Engineer: The target is an ABM domain-containing protein from Chloroflexota.

Target sequence: MYAVTNRIKVQSGHGHEMEEVFGKRGGVENEPGFKSFELWRLDAEEDHEEYLVVTRWESKEDFKNWTQSDSFKQAHAGPPPSYILGPGQLANFDVKLTTEKS

Starting minibinder sequence: MHRKPYTAEDYRLIGEINKILAKYNLKKSSDIKKAYKDFKKLVSGVKDPDHIDIAKFYFVWELQILSALSDDPKAMKLIREIAQ

Predicted complex (target, then binder):
Amino acid sequence: MYAVTNRIKVQSGHGHEMEEVFGKRGGVENEPGFKSFELWRLDAEEDHEEYLVVTRWESKEDFKNWTQSDSFKQAHAGPPPSYILGPGQLANFDVKLTTEKS
Amino acid sequence: MHRKPYTAEDYRLIGEINKILAKYNLKKSSDIKKAYKDFKKLVSGVKDPDHIDIAKFYFVWELQILSALSDDPKAMKLIREIAQ
Repeated sequence: MYAVTNRIKVQSGHGHEMEEVFGKRGGVENEPGFKSFELWRLDAEEDHEEYLVVTRWESKEDFKNWTQSDSFKQAHAGPPPSYILGPGQLANFDVKLTTEKS
Repeated sequence: MHRKPYTAEDYRLIGEINKILAKYNLKKSSDIKKAYKDFKKLVSGVKDPDHIDIAKFYFVWELQILSALSDDPKAMKLIREIAQ
């Protein structure tokens, strides 16, 4: 399993708008090998709001195919919303172990 | 809830940045260096530091998206250095 995270800083008071925009998944949920999408908000008192966008894929190749798809191009059309305070911090992970309570 | 919309100058710079990015294969660190050189030349004529900051934000934002598709670790390192 392959995971991609993006850490994004958002202008204070604009978290609701971030959550609405990312709640409209844009078709990624229909891509081959898509496993999950999560949006995490940092639980801390800061001068900004901070989010981690977490996607999980069956394979690295499935993620790469999505980045070449029309759904990806449409989701990245135009500049990011002005409440995004800076470039996202992207990280890619090969997921080695998973334990879940059933 | 207050938002700061992009100005006309911000959109102009975004358009110029898109032209710069279209010239290069941004999966290659050598092309990222060339794109960054063109970006620095573009913003060297911009007076307002707020417009420069937004332009740099957009430039790095696009590079990170394109570099996230790249297996080249030199590309990611270079983008982090540019972002500082």

Analyst: All structures and outcomes here are computed predictions about the binding interface, not measurements.

Engineer: The first candidate is M1->Q, at a binder loop residue with no stable hold on the target. Would it hurt predicted binding?

Analyst: No, binding should hold about steady, and the start remains the working design. Q1 rests against target L85 and forms a backbone-to-backbone hydrogen bond with target D47, without evident benefit.

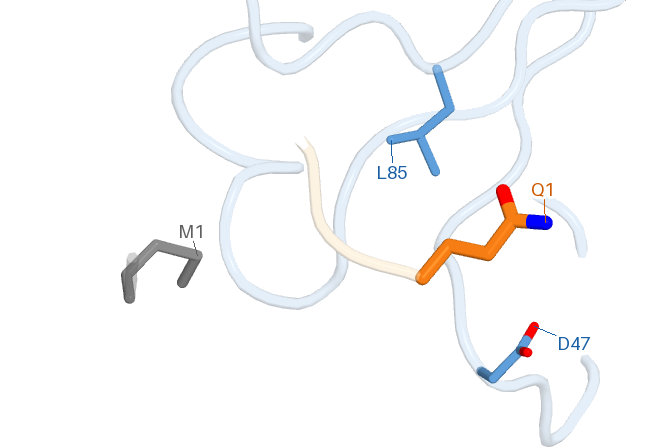
M1->Q near target D47 and L85, with the old binder overlaid on the new pose, the old side chain gray, the new one orange and target residues blue. Dashes in these pictures mark polar contacts in a single prediction; some don't hold up in repeat predictions, and the text doesn't count them.

Engineer: Binder loop residue R3 also lacks a consistent contact. How do you rate R3->M?

Analyst: Harmful, most likely, so R3 stays. The methionine cannot be placed reliably, and the contacts don't explain the decline.

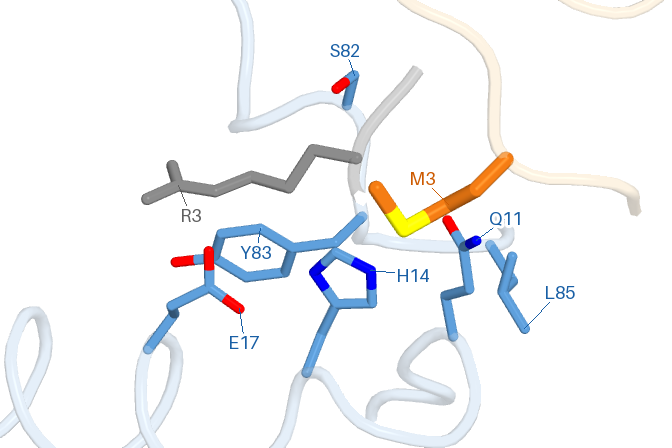
R3->M overlaid on the earlier pose, near target Q11, S82, Y83 and L85.

Engineer: I14, in the binder's first helix, packs against target P79. How does predicted affinity change with I14->M?

Analyst: It rises, and this becomes the working design. M14 meets the same proline, so its longer, flexible side chain may simply fit the ring better.

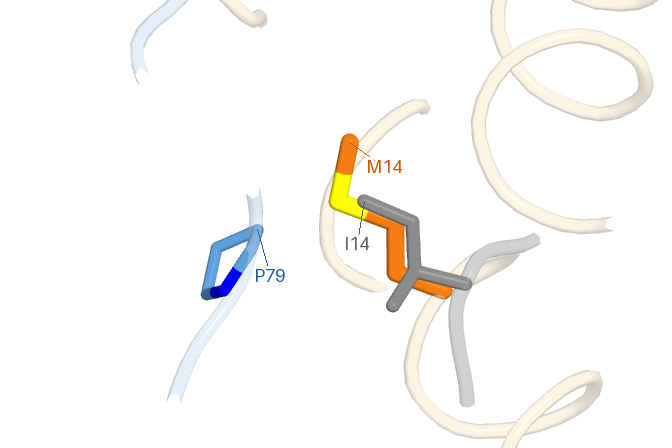
I14->M beside target P79.

Engineer: Is modelled binding worse or better with M14->L, replacing that methionine against target P79?

Analyst: Worse, so M14 stays. Leucine still reaches P79, but binder Y6 loses its contact with target P81. Both leucine and isoleucine are branched, which suggests that an unbranched chain suits this spot.

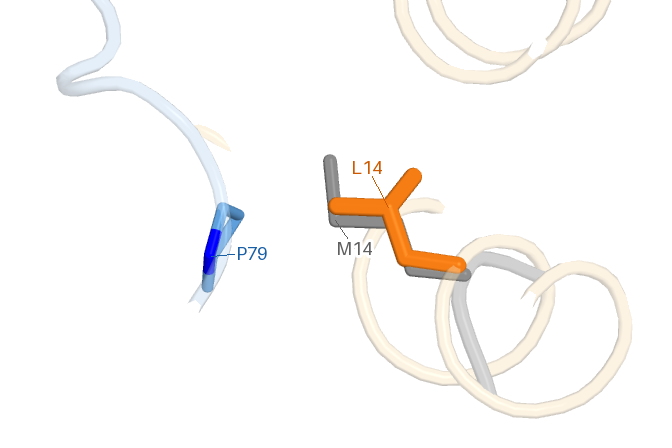
M14->L beside target P79.

Engineer: In the working design, binder R3 now lies against target S82 and L85 and hydrogen-bonds to the backbone of I84 and L85. Would R3->I hurt the predicted grip?

Analyst: Yes, it should weaken binding, so it is dropped. The isoleucine's position is uncertain. A short hydrocarbon side chain presumably cannot replace arginine's reach and hydrogen bonding.

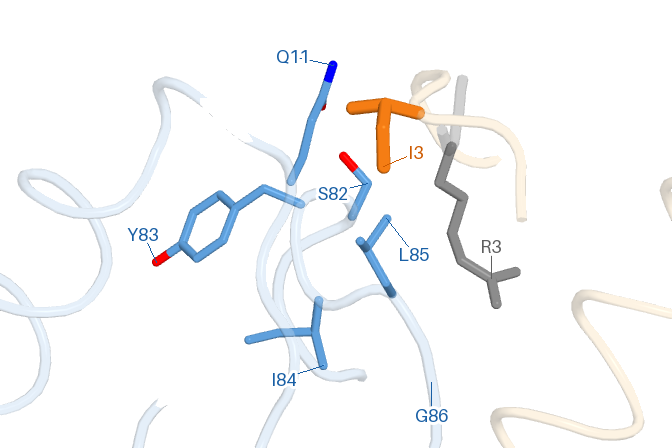
R3->I near target Q11 and the stretch from S82 to G86.

Engineer: Rate R3->M on this working design, where the arginine has those same contacts.

Analyst: Most likely harmful, and R3 is retained. Methionine again has no dependable placement. It is long and flexible but donates no side-chain hydrogen bonds, so arginine's polar tip may be what matters.

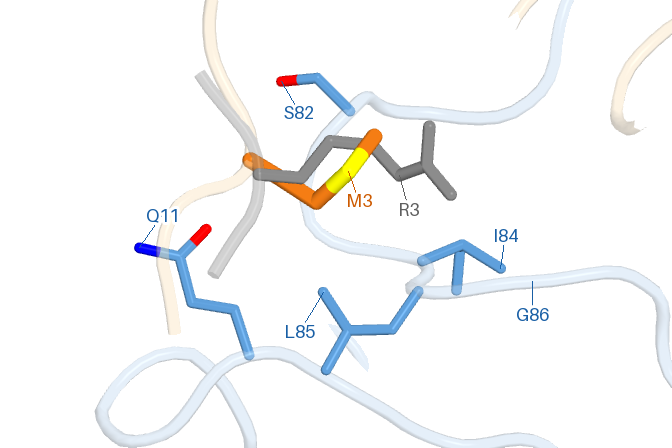
R3->M near target Q11, S82, I84, L85 and G86.

Engineer: Binder loop residue Y6 hydrogen-bonds to the backbone of target P80 and touches P81 and S82. F57, in the binder's third helix, covers target P80, I84, G86 and P87. What does Y6->T + F57->R do to predicted affinity?

Analyst: It falls sharply, and neither replacement is kept. Neither new residue can be positioned with confidence. Removing aromatic rings from this proline-rich target loop is a plausible cause, though the two effects can't be separated.

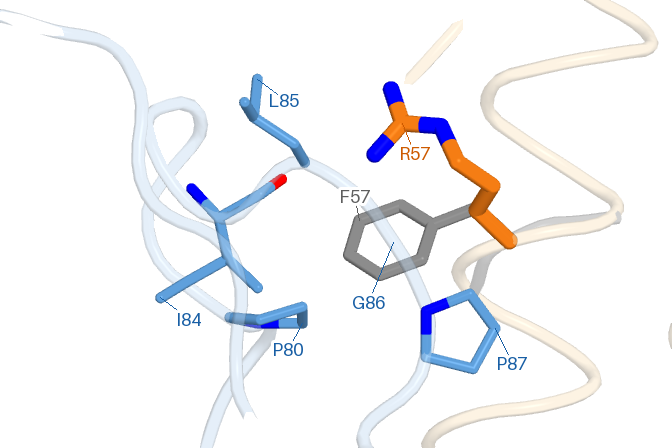
F57->R overlaid on the earlier pose, with target P80, I84, L85, G86 and P87.

Engineer: D71, in a binder loop, forms a salt bridge with target K64. Is expected binding worse or better with D71->A?

Analyst: Neither; it is about the same, so D71 stays. A71 touches target K60 and binder M76 gains contact with target L90, while binder R3 loses its bond to target I84. The salt bridge may be dispensable, or the new packing may offset its loss.

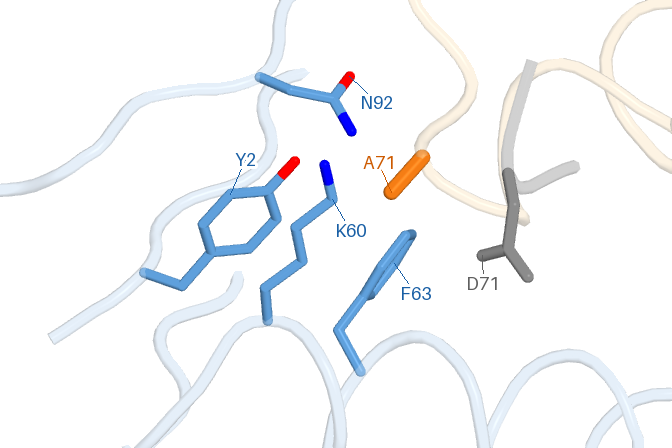
D71->A with the old binder overlaid on the new pose, near target Y2, K60, F63 and N92.

Engineer: Binder loop residue L69 sits against target T67. Would L69->G weaken predicted binding?

Analyst: No, it should improve it greatly, and G69 joins the working design. Glycine only grazes target F63, K64 and T67, but binder A68 now packs against target F72. Less bulk, or glycine's backbone freedom, may let the loop settle against this helical surface.

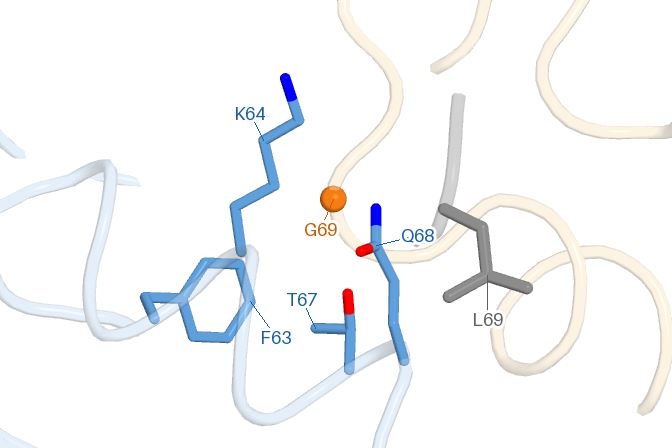
L69->G near target F63, K64, T67 and Q68.

Engineer: Q64, in the binder's third helix, hydrogen-bonds to the backbone of target G88 and contacts L90. How does Q64->N rate?

Analyst: Neutral, most likely, leaving the working design unchanged. N64 keeps both interactions, although binder A68 loses contact with target F72. The shorter amide apparently reaches far enough.

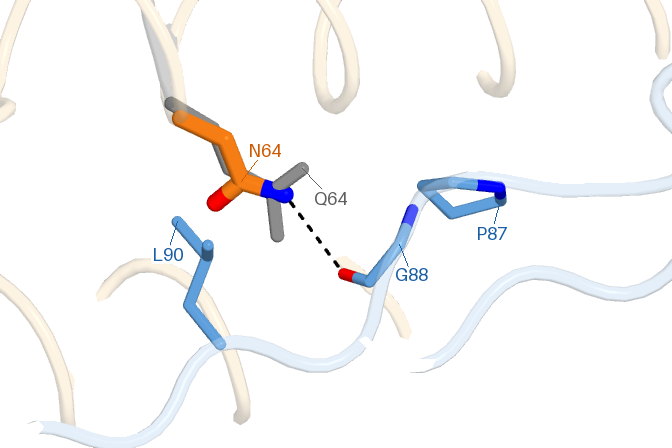
Q64->N beside target P87, G88 and L90.

Engineer: Binder loop residue P5 only brushes target S82. Describe the change in predicted affinity with P5->A.

Analyst: It holds roughly steady, and P5 stays. Alanine brushes S82 just as lightly, suggesting that the proline ring contributes little here.

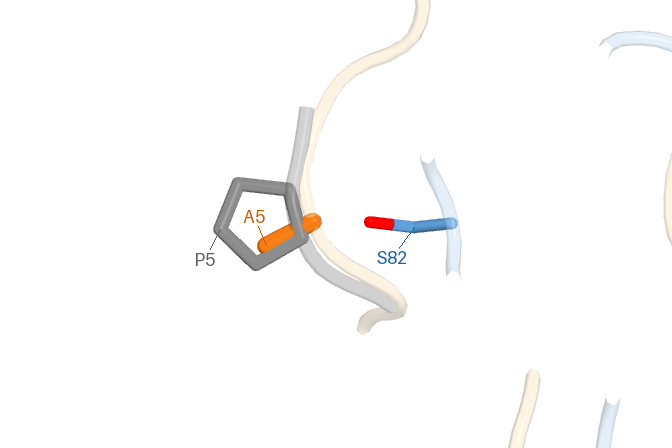
P5->A beside target S82.

Engineer: Is modelled binding worse or better with F57->L, replacing the binder's ring over target P80, I84, G86 and P87?

Analyst: Essentially unchanged, so F57 remains. Leucine packs against target L85 and G86 instead. A nonaromatic hydrophobic side chain seems able to serve here, with a different footprint on the loop.

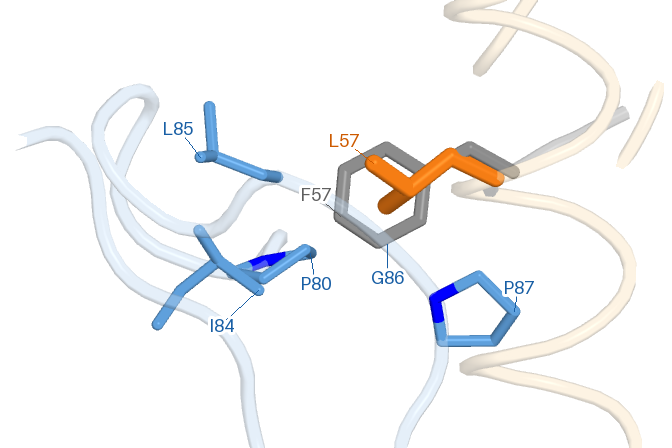
F57->L with target P80, I84, L85, G86 and P87.

Engineer: Binder Q64 still bonds to target G88 and leans on L90. Would Q64->A hurt the predicted grip?

Analyst: Yes, binding should weaken, so it is not kept. Alanine loses the hydrogen bond and scarcely reaches L90. Binder W61 gains contact with target P87, while binder A68 leaves target F72. That A68 contact also disappears with the neutral asparagine replacement, so the missing amide and reduced L90 packing are likelier causes.

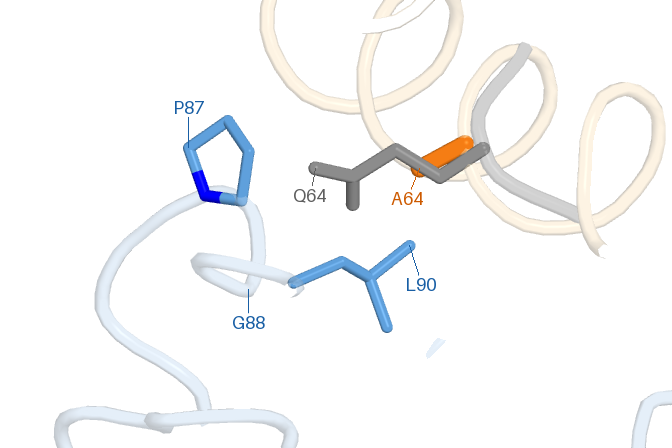
Q64->A beside target P87, G88 and L90.

Engineer: Binder loop residue K4 just skims target S82, and binder Q64 engages target G88 and L90. Rate K4->R + Q64->N.

Analyst: Beneficial, most likely, and both enter the working design. R4 still skims S82, and N64 keeps the G88 bond and L90 contact. Binder H2 now packs against and hydrogen-bonds to target Q11, while binder A68 loses target F72. Since Q64->N alone is neutral, R4 probably contributes, by itself or together with N64, perhaps by repositioning the binder's N-terminal loop.

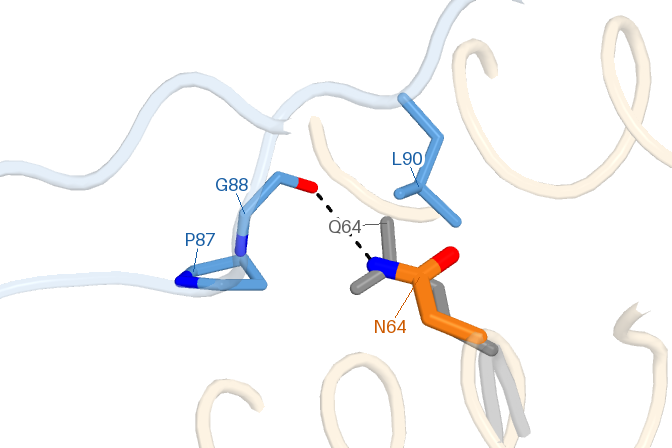
Q64->N in the paired candidate, beside target P87, G88 and L90.

Engineer: Binder Y6 bonds to the backbone of target P80 and rests on S82. What happens to predicted affinity with Y6->S?

Analyst: It drops steeply, so Y6 stays. Serine makes no lasting contact, and hydrogen bonds vanish from binder M1 to target D47 and from binder H2 and R3 to target Q11. New packing by binder F57, W61 and A68 doesn't compensate. Serine's hydroxyl probably cannot reach where tyrosine's does, leaving the N-terminal loop poorly anchored.

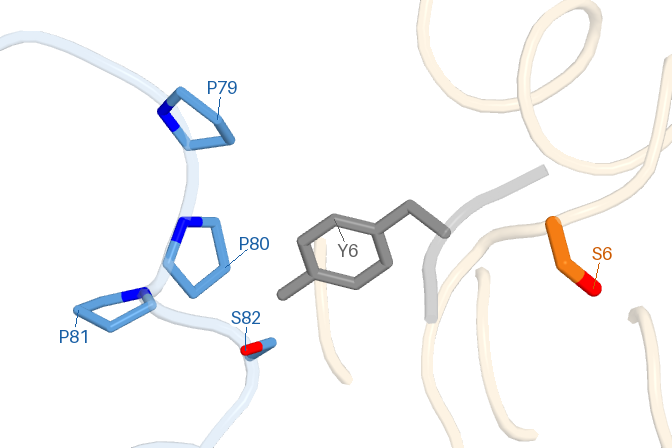
Y6->S near target P79, P80, P81 and S82.

Engineer: In the working design, binder M1 has a backbone hydrogen bond with target D47 and touches L85. Binder G69 grazes target F63, K64 and T67. Is expected binding worse or better with M1->R + G69->Y?

Analyst: Much worse, and both are dropped. R1 keeps methionine's contacts, and Y69 presses against target F63 and T67. However, binder A68 loses its backbone hydrogen bond and packing with target T67, and binder R80 loses its bond to the backbone of target L90. Crowding by tyrosine would fit glycine's advantage over leucine, though neither replacement is isolated here.

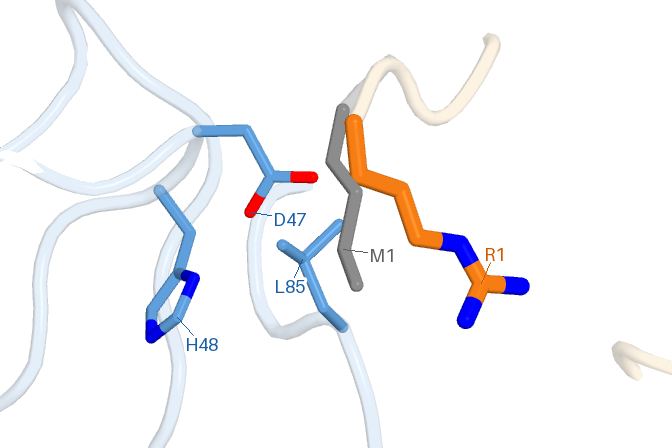
M1->R near target D47, H48 and L85.

Engineer: Y58, in the binder's third helix, lies against target P79 and P80. Would Y58->R hurt modelled binding?

Analyst: Yes, severely, so Y58 stays. Arginine keeps only P79, and binder M14 loses its own contact with that proline, although binder A68 regains target F72. A flat aromatic ring probably suits the prolines far better than a flexible, charged chain.

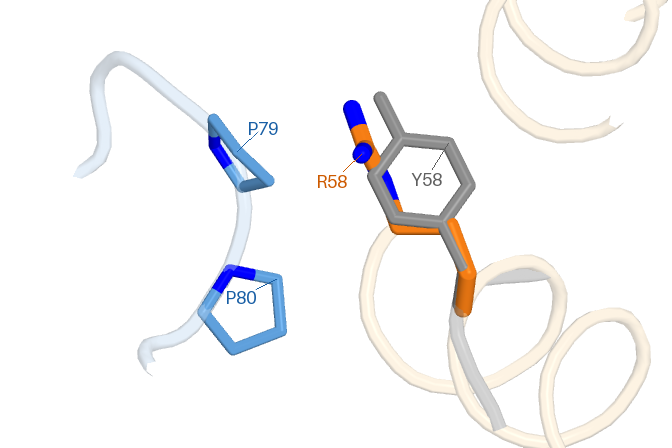
Y58->R beside target P79 and P80.

Engineer: Which design comes out best overall?

Analyst: The one carrying K4->R + I14->M + Q64->N + L69->G. It is predicted to bind far better than the start, with a confidently modelled interface.

Final sequence: MHRRPYTAEDYRLMGEINKILAKYNLKKSSDIKKAYKDFKKLVSGVKDPDHIDIAKFYFVWELNILSAGSDDPKAMKLIREIAQ

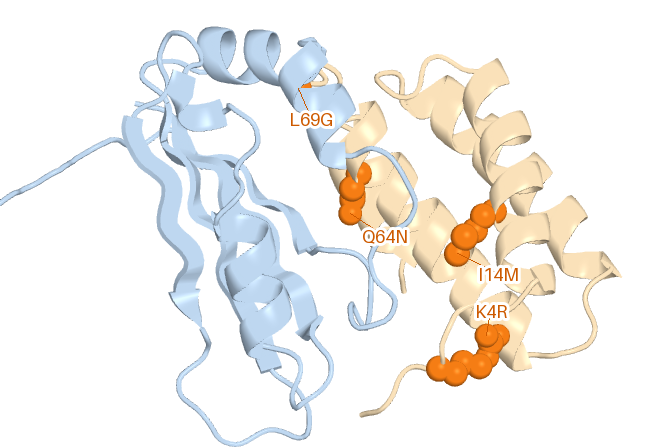
The final complex, with the target pale blue, the binder pale orange and side chains that differ from the start as orange spheres.

Engineer: What does this target want from a binder?

Analyst: The predictions favor hydrophobic cover for the target's proline-rich loop, from P79 to G88, together with hydrogen bonds to its backbone. Binder Y6 supplies a long aromatic side chain with a hydroxyl, while aromatic Y58 and unbranched M14 meet target P79. Binder position 57 accepts phenylalanine or leucine. Binder V60 and W61 also cover this loop, and I65 meets target F72 and H76, though no candidate varies them.

For the backbone bonds, the predictions also favor arginine at binder position 3 and an amide at 64, with asparagine there doing best alongside R4. Beside target T67, they favor glycine at binder position 69. Binder positions 1, 5 and 71 tolerate the single replacements tried.

In the binder, they argue against hydrophobic replacements at 3, a short side chain at 6, branched ones at 14, arginine at 58, alanine at 64 and, probably, bulk at 69.